Designing a nanobody against the lectin domain of Arabidopsis kinase B120

A lone arginine stands out at this binding site, in a loop just beyond a hydrophobic run of valines and a tryptophan. It belongs to our target, the bulb-type lectin domain of the G-type lectin S-receptor-like serine/threonine-protein kinase B120 from Arabidopsis thaliana.

The target sequence is: ANTIRRGESLRDGINHKPLVSPQKTFELGFFSPGSSTHRFLGIWYGNIEDKAVVWVANRATPISDQSGVLMISNDGNLVLLDGKNITVWSSNIESSTTNNNNRVVSIHDTGNFVLSETDTDRPIWESF

We start from this nanobody: AVQLQASGGGFVQPGGSLRLSCAASGFTLSFFDSGWFRQAPGKEREFVSYIKGSSGKTYYEDSVKGRFTISRDNSKNTVYLQMNSLRAEDTATYYCAARLFADTEDSIIFLDYWGQGTQVTVSS

The two are predicted to dock like this:
């Protein structure tokens, strides 16, 4: 899958797979750098075994276990939660006019991760 | 002061070649993963190519494979993008970037440096 809609989530853990761009050139998922046990959400080119990491979400606030959850919150932001349900990273968009349930986030074949409204494809937030 | 200085852009006809350079100062480029991104007007910025500092392994976006070659000269602290067989769709501002991400016990190091862009225009 290449998207997360409201009510969906990307979860860390053994049985959960990353989001994959339509032509399978980029993946978005959880990883640990080197021998670290810390968990980070990021985007990489190639597969998980041989990856070039191009973006990291929670760069300042690692998750200490495999409990992370990426989802679209009720206010329409893209949020990364830890196992205590604490927000460790957010797209941090001010929704002054609409808190629209029709939001989707997608990993593109460009390597960009884009939060948009489902009907317009107009980007609201981008990782690049 | 840390700086990435991109250069080598210009105007070229389809099928032509350009070599982009990105010279680093204030840090040792070979410790970093580094590479190139591009952005055409009205389009999103996209990954082009990367070279890993640790292994020297290279990665290319599918549309540039076989035409572009990334390389690094550690003695000049510079990363290059040799662009051959240029096409109109390669027209964009090209940005170099360097990243170091390390997580050692009680220390997280994340450095993310970008250069200013250099314009590449491919037009007949």
């Amino acid at each position: 899958a290449n998207t997360i809609r409201r009510g969906e989530s990307l979860r860390d853990g053994i049985n959960h797979k990353p989001l994959v761009s339509p032509q399978k050139t980029f993946e978005l998922g959880f990883f640990s750098p080197g021998s670290s046990t810390h968990r980070f959400l990021g985007i990489w080119y190639g597969n998980i075994e041989d990856k070039a990491v191009v973006w990291v979400a929670n760069r300042a606030t690692p998750i200490s276990d495999q409990s992370g959850v990426l989802m679209i919150s009720n206010d329409g932001n893209l949020v990364l939660l830890d196992g205590k349900n604490i927000t460790v990273w957010s797209s941090n968009i001010e929704s002054s006019t609409t808190n629209n349930n029709n939001r989707v986030v997608s990993i593109h074949d460009t390597g960009n991760f884009v939060l948009s409204e489902t009907d317009t494809d107009r980007p609201i937030w981008e990782s690049f | 002061a840390v700086q990435l200085q991109a250069s080598g852009g210009g105007f070229v006809q389809p099928g032509g070649s350009l070599r982009l350079s990105c010279a680093a100062s204030g840090f040792t480029l070979s410790f970093f993963d580094s590479g190139w991104f591009r952005q055409a007007p009205g389009k999103e910025r996209e990954f082009v190519s990367y070279i890993k500092g640790s292994s020297g392994k290279t990665y290319y976006e599918d549309s540039v494979k076989g035409r572009f070659t990334i390389s690094r000269d550690n003695s000049k602290n510079t990363v290059y993008l040799q662009m051959n067989s240029l096409r109109a769709e390669d027209t964009a501002t090209y940005y170099c970037a360097a990243r170091l991400f390390a997580d050692t016990e009680d220390s997280i190091i994340f450095l993310d440096y970008w250069g200013q862009g250099t314009q590449v225009t491919v037009s007949s």

Every structure here is a prediction, and every binding outcome is computed rather than measured. Numbering runs sequentially along each chain and follows no antibody scheme.

In the starting model, the binder's framework lies against target Phe26, Tyr45, Thr110 and Phe128. CDR2 meets the loop around target Asp50, while CDR3 reaches across target Phe40 and Val56 to that arginine, Arg59.

We begin in CDR2, changing Tyr59 to Ile. The tyrosine rests against target Tyr45, Lys51 and Ala52 and hydrogen-bonds to Asp50. The mutation is expected to leave affinity about the same, so the starting design remains the current lead. Isoleucine keeps contact with target Tyr45 and Ala52, which suggests that the lost hydrogen bond contributes little.

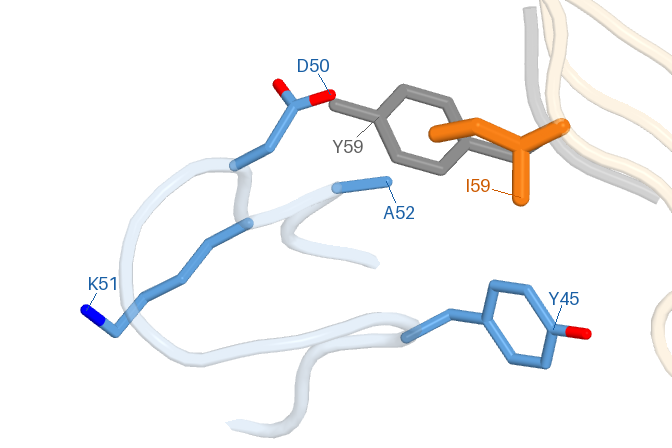
Binder Tyr59 to Ile, with the old side chain in gray, the new one in orange, and target Tyr45, Asp50, Lys51 and Ala52 in blue. Each close-up shows one of several predicted models, with close polar atoms joined by dashes; the text counts only contacts that most of the models share.

Nearby, Lys57 to Arg replaces a lysine that forms a salt bridge with target Asp50. This is expected to reduce affinity, though with some doubt, and we keep the lysine. Arginine only grazes target Glu49 and Asp50. The charge is conserved, but its broader end may fit this spot less easily.

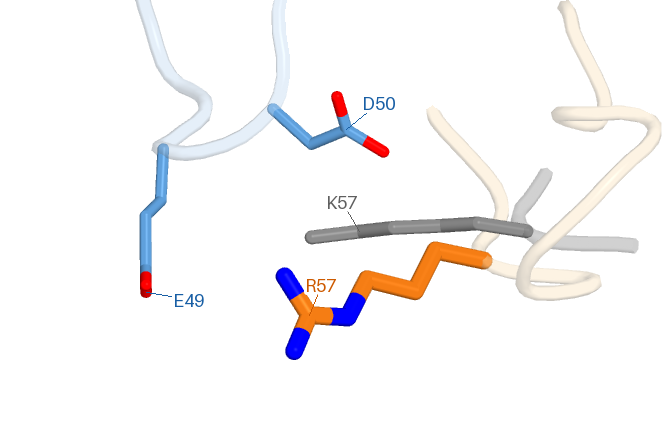
Binder Lys57 to Arg beside target Glu49 and Asp50.

Now take Lys57 to Asn together with Asp103 to Ser, Ile108 to Leu and Phe110 to Gln in CDR3. Lys57 pairs with target Asp50, and Asp103 hydrogen-bonds to target Ser36 and His38. Ile108 touches target Phe40 and Pro62, while Phe110 covers target Val56 and Arg59. The combination is expected to reduce affinity sharply and is dropped. No reliable binding pose emerges, so contacts cannot explain the loss. Placing polar glutamine over a hydrophobic surface is one possible cause.

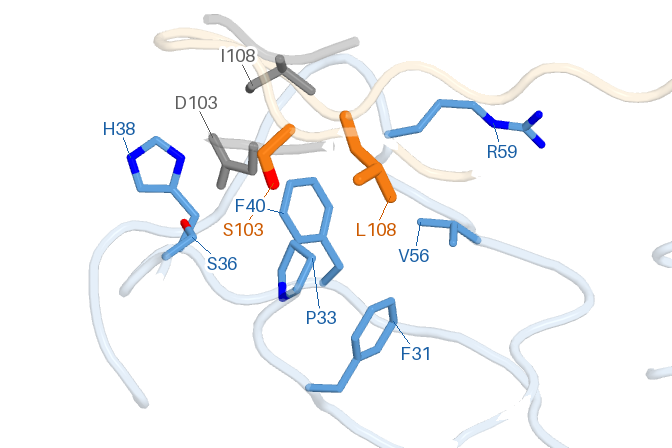
Binder Ile108 to Leu and Asp103 to Ser, with target residues including Ser36, His38 and Phe40.

Phe101 to Met alters a CDR3 ring nestled among target Phe31, Pro33, Phe40 and Val56. Little change in affinity is expected, and the current lead stands. Methionine touches target Phe31 and Val53, and the pose shifts, letting binder Lys57 pair with target Glu49. Such new contacts may offset the lost packing.

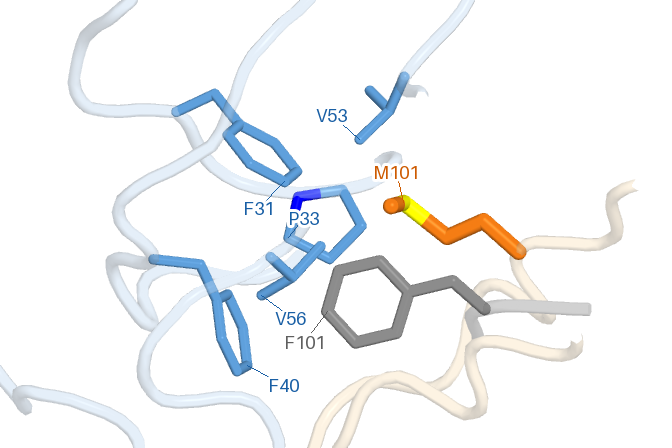
Binder Phe101 to Met among target Phe31, Pro33, Phe40, Val53 and Val56.

Also in CDR3 is Arg99 to Phe. The arginine lies against target Val54 and hydrogen-bonds to its backbone. This mutation is expected to enhance affinity, and the mutant becomes the current lead. Phenylalanine gives up the hydrogen bond but stays on the valine, and binder Phe110 gains contact with target Trp55. An uncharged ring plausibly suits this hydrophobic strand better than a charge that prefers water.

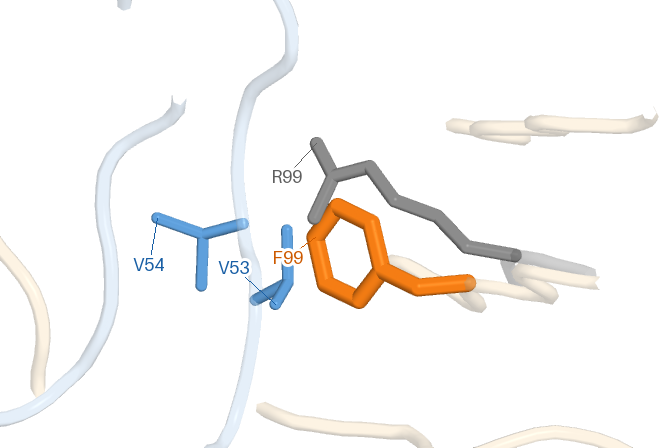
Binder Arg99 to Phe next to target Val53 and Val54.

With Phe99 in place, we try Tyr59 to Asn, where the tyrosine now touches target Tyr45 and Ile48. Affinity is expected to hold steady, and the mutation is not kept. Asparagine retains only target Tyr45, while binder Lys57 gains a salt bridge to target Asp50. As with isoleucine, the large ring seems dispensable.

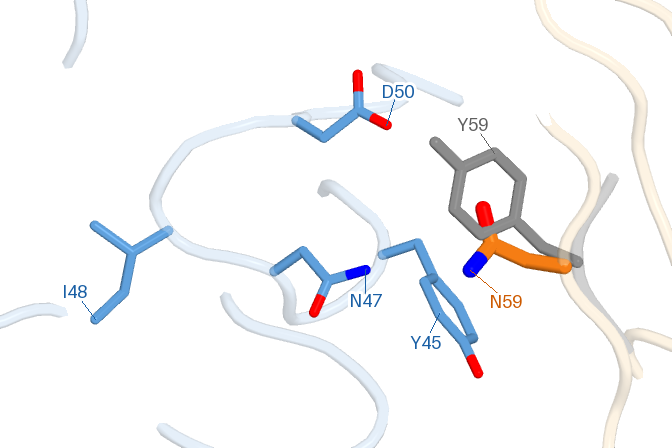
Binder Tyr59 to Asn with target Tyr45, Asn47, Ile48 and Asp50.

The next mutant combines Lys52 to Leu and Gly53 to Ser in CDR2 with Phe99 to Leu and Ile108 to Tyr. Lys52 hydrogen-bonds to the backbone of target Lys51, and Gly53 has no lasting contact. Phe99 sits on target Val54, and Ile108 on target Phe40 and Pro62. We expect no real difference in affinity, so none of these is carried forward. The new tyrosine adds packing against target Arg59 and Ala60 and hydrogen-bonds to the arginine's backbone. Binder Leu52 meets target Ala52, but Leu99 hardly reaches target Val53 and Val54. Gains and losses may be cancelling.

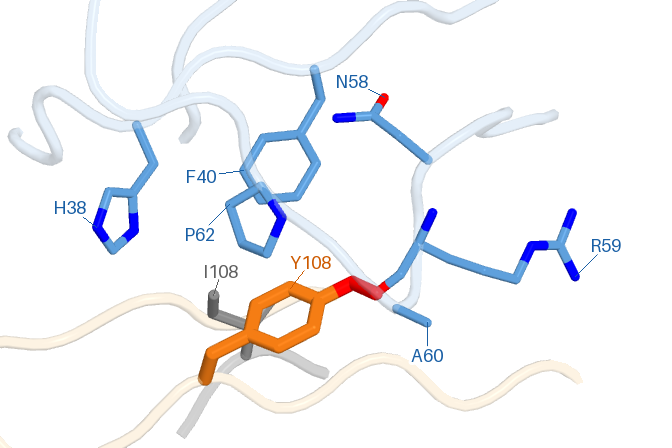
Binder Ile108 to Tyr, with target residues including Phe40, Arg59, Ala60 and Pro62.

Ile108 to Tyr appears again, this time with Asp106 to Gly and Ile109 to Glu. Of the old CDR3 residues, only Ile108 has steady partners, target Phe40 and Pro62. Together these mutations are expected to enhance affinity greatly, and all three enter the current lead. Here the tyrosine lies against target Pro33, Ser36 and Phe40, the glutamate touches target Ala60, and the glycine brushes target His38. Binder Tyr50 also gains a hydrogen bond to the backbone of target Val53. Glycine's flexibility may let the loop settle differently, but we cannot credit any one mutation.

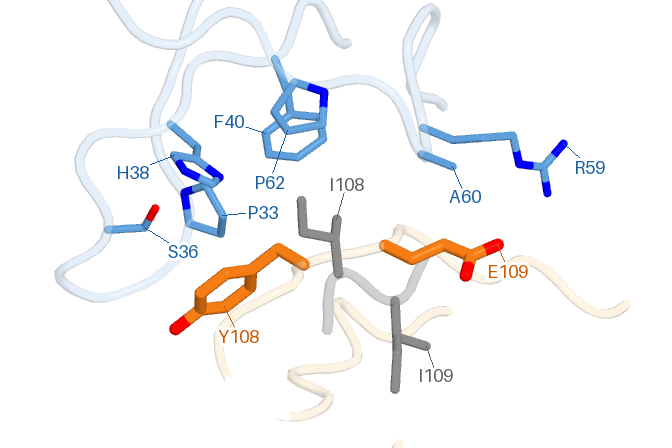
Binder Ile108 to Tyr and Ile109 to Glu, with target residues including Pro33, Ser36, Phe40 and Ala60.

Back in CDR2, Tyr50 to Leu replaces the ring that makes that hydrogen bond and spans target Ala52, Val53 and Val54. The expected affinity hardly moves, and tyrosine stays. Leucine only skims target Ala52, but binder Lys52, Tyr59 and Phe101 pick up contacts that may compensate.

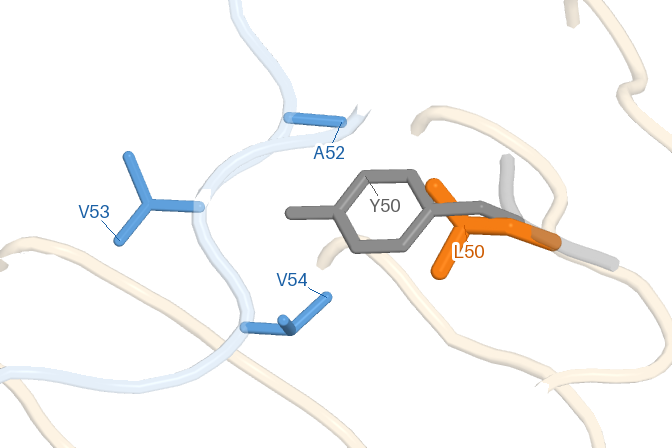
Binder Tyr50 to Leu alongside target Ala52, Val53 and Val54.

What about Lys57 to Phe, at the lysine paired with target Asp50? It is expected to be roughly neutral for affinity, leaving the current lead unchanged. The ring finds no stable partner, while binder Lys52 and Ser55 engage target Asp50 instead. Neighbors can apparently stand in for this salt bridge.

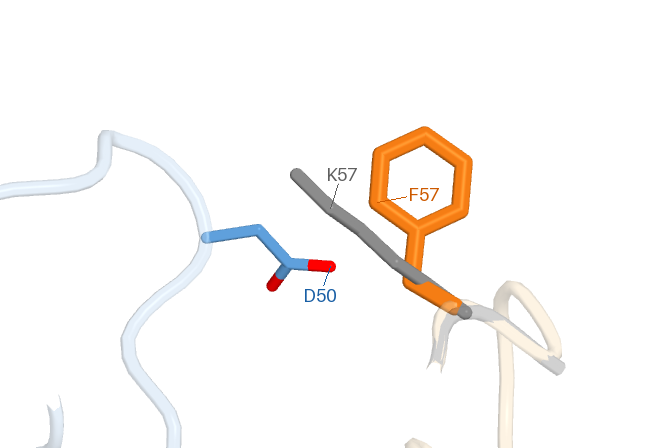
Binder Lys57 to Phe near target Asp50.

Another mutant carries binder Phe31 to Thr in CDR1, with Ser107 to Thr and Asp112 to Pro in CDR3. The first two positions have no consistent contact, whereas Asp112 forms a salt bridge with target Arg59. This set is expected to reduce affinity substantially and is discarded. Proline scarcely touches the arginine, and neither threonine engages the target. The lost salt bridge could matter, or the CDR1 ring could support the binder's own loops. This mutant cannot separate those ideas.

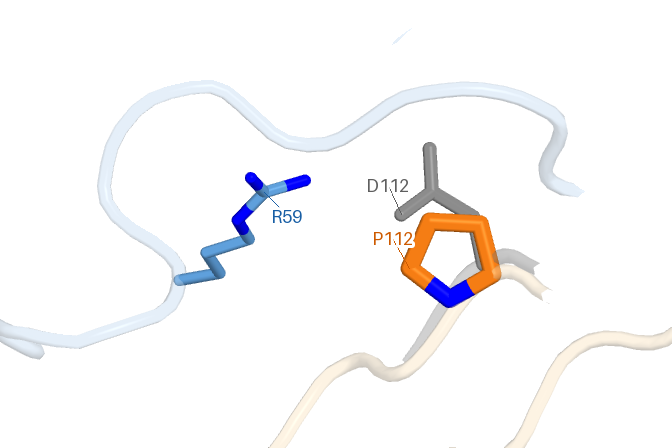
Binder Asp112 to Pro beside target Arg59.

Now Asp112 to Pro comes with Lys57 to Arg and, in CDR3, Thr104 to Asp. Asp112 and Lys57 pair with target Arg59 and Asp50 respectively, while Thr104 has no regular partner. A large reduction in affinity is expected, so the current lead holds. The pose is too uncertain to read contacts from. Arginine at binder position 57 already looks doubtful alone, but any of the three could contribute.

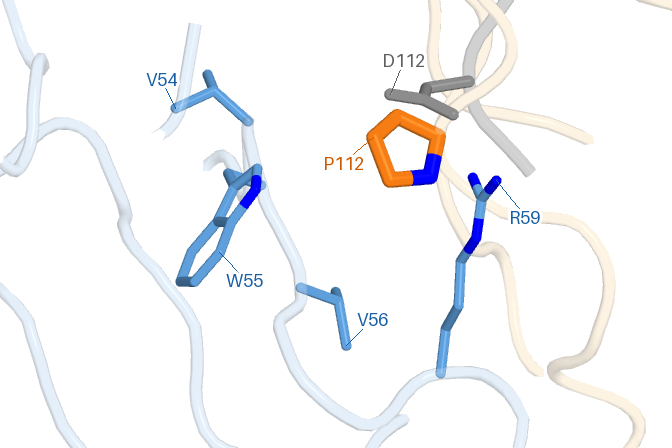
Binder Asp112 to Pro with target Val54, Trp55, Val56 and Arg59.

Next we combine Tyr50 to Leu, Phe99 to Ile and Phe110 to Ile. Tyr50 covers target Ala52 through Val54, and Phe99 shares that valine. Phe110 lies across target Val53, Trp55, Val56 and Arg59, with a backbone hydrogen bond to the arginine. These mutations are expected to reduce affinity steeply, and we keep all three rings. The leucine makes only glancing contact, and Ile99 still meets target Val54. Ile110 touches target Phe40, Val56 and Arg59 but loses Val53, Trp55 and the hydrogen bond. Since Tyr50 to Leu is tolerated alone, suspicion falls on the isoleucines or on the cumulative loss of aromatic surface.

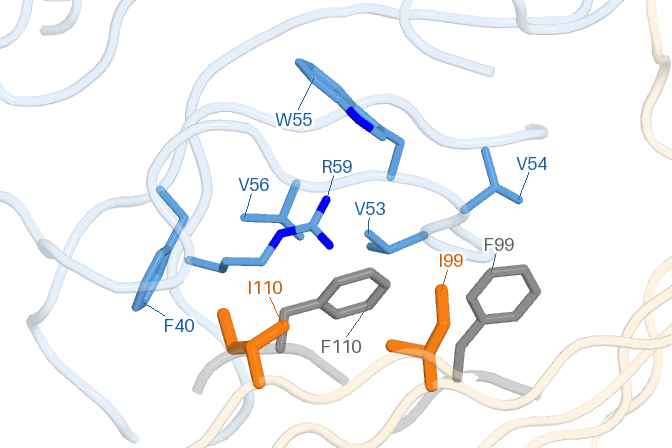
Binder Phe110 to Ile and Phe99 to Ile, with target Phe40, Val53 through Val56, and Arg59.

Consider Gly53 to Ser in CDR2 with Leu100 to Arg, Ser107 to Thr and Asp112 to Pro in CDR3. Among the old residues, only Asp112 steadily engages the target, through Arg59. The combination is expected to enhance affinity slightly, making this mutant the current lead. Proline now rests against target Arg59, and the other three still make no lasting contact, so the contacts do not clearly explain the gain. Threonine 107 and proline 112 also occur in the binder with the CDR1 mutation. That earlier loss may therefore stem from binder Phe31 to Thr, or the new serine and arginine may compensate here.

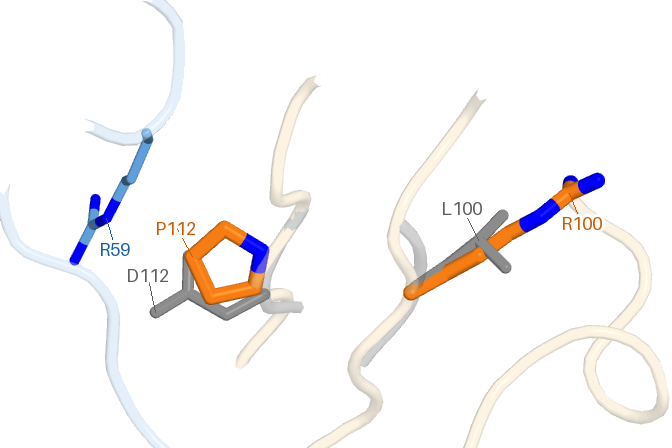
Binder Asp112 to Pro and Leu100 to Arg, with target Arg59.

This mutant is the best design overall. It carries Gly53 to Ser, Arg99 to Phe, Leu100 to Arg, Asp106 to Gly, Ser107 to Thr, Ile108 to Tyr, Ile109 to Glu and Asp112 to Pro. Together they are expected to enhance affinity greatly over the start, and the interface is predicted with confidence.

Its sequence is: AVQLQASGGGFVQPGGSLRLSCAASGFTLSFFDSGWFRQAPGKEREFVSYIKSSSGKTYYEDSVKGRFTISRDNSKNTVYLQMNSLRAEDTATYYCAAFRFADTEGTYEFLPYWGQGTQVTVSS

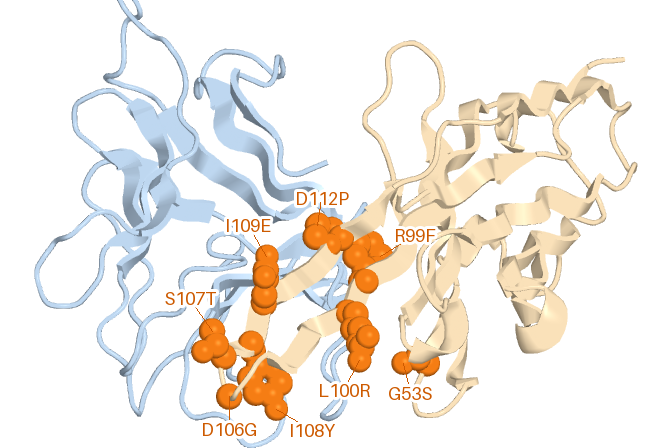
The final complex, with the target in pale blue, the binder in pale orange, and side chains that differ from the start as orange spheres.

So what does this target want? The predictions favor aromatic cover for its hydrophobic stretch from Val53 to Val56. The clearest evidence is phenylalanine in place of arginine at binder position 99. Binder Phe110 also looks important, although it is only ever changed alongside other residues. The predictions further favor binder Gly106, Tyr108 and Glu109 as a group, with the tyrosine against target Phe40. Binder framework residues Phe37, Glu44 and Phe47 supply packing and hydrogen bonds but remain untested.

There is more freedom at binder positions 50 and 101, which each accept a nonaromatic hydrophobic residue, and at 59, which accepts isoleucine or asparagine. Neither the binder's Lys57 nor its Asp112 salt bridge appears essential, though proline at 112 fares well in only one combination. The predictions caution against arginine at binder position 57, against assuming that a residue without target contacts is free to change, and above all against stripping the rings from binder positions 50, 99 and 110 together.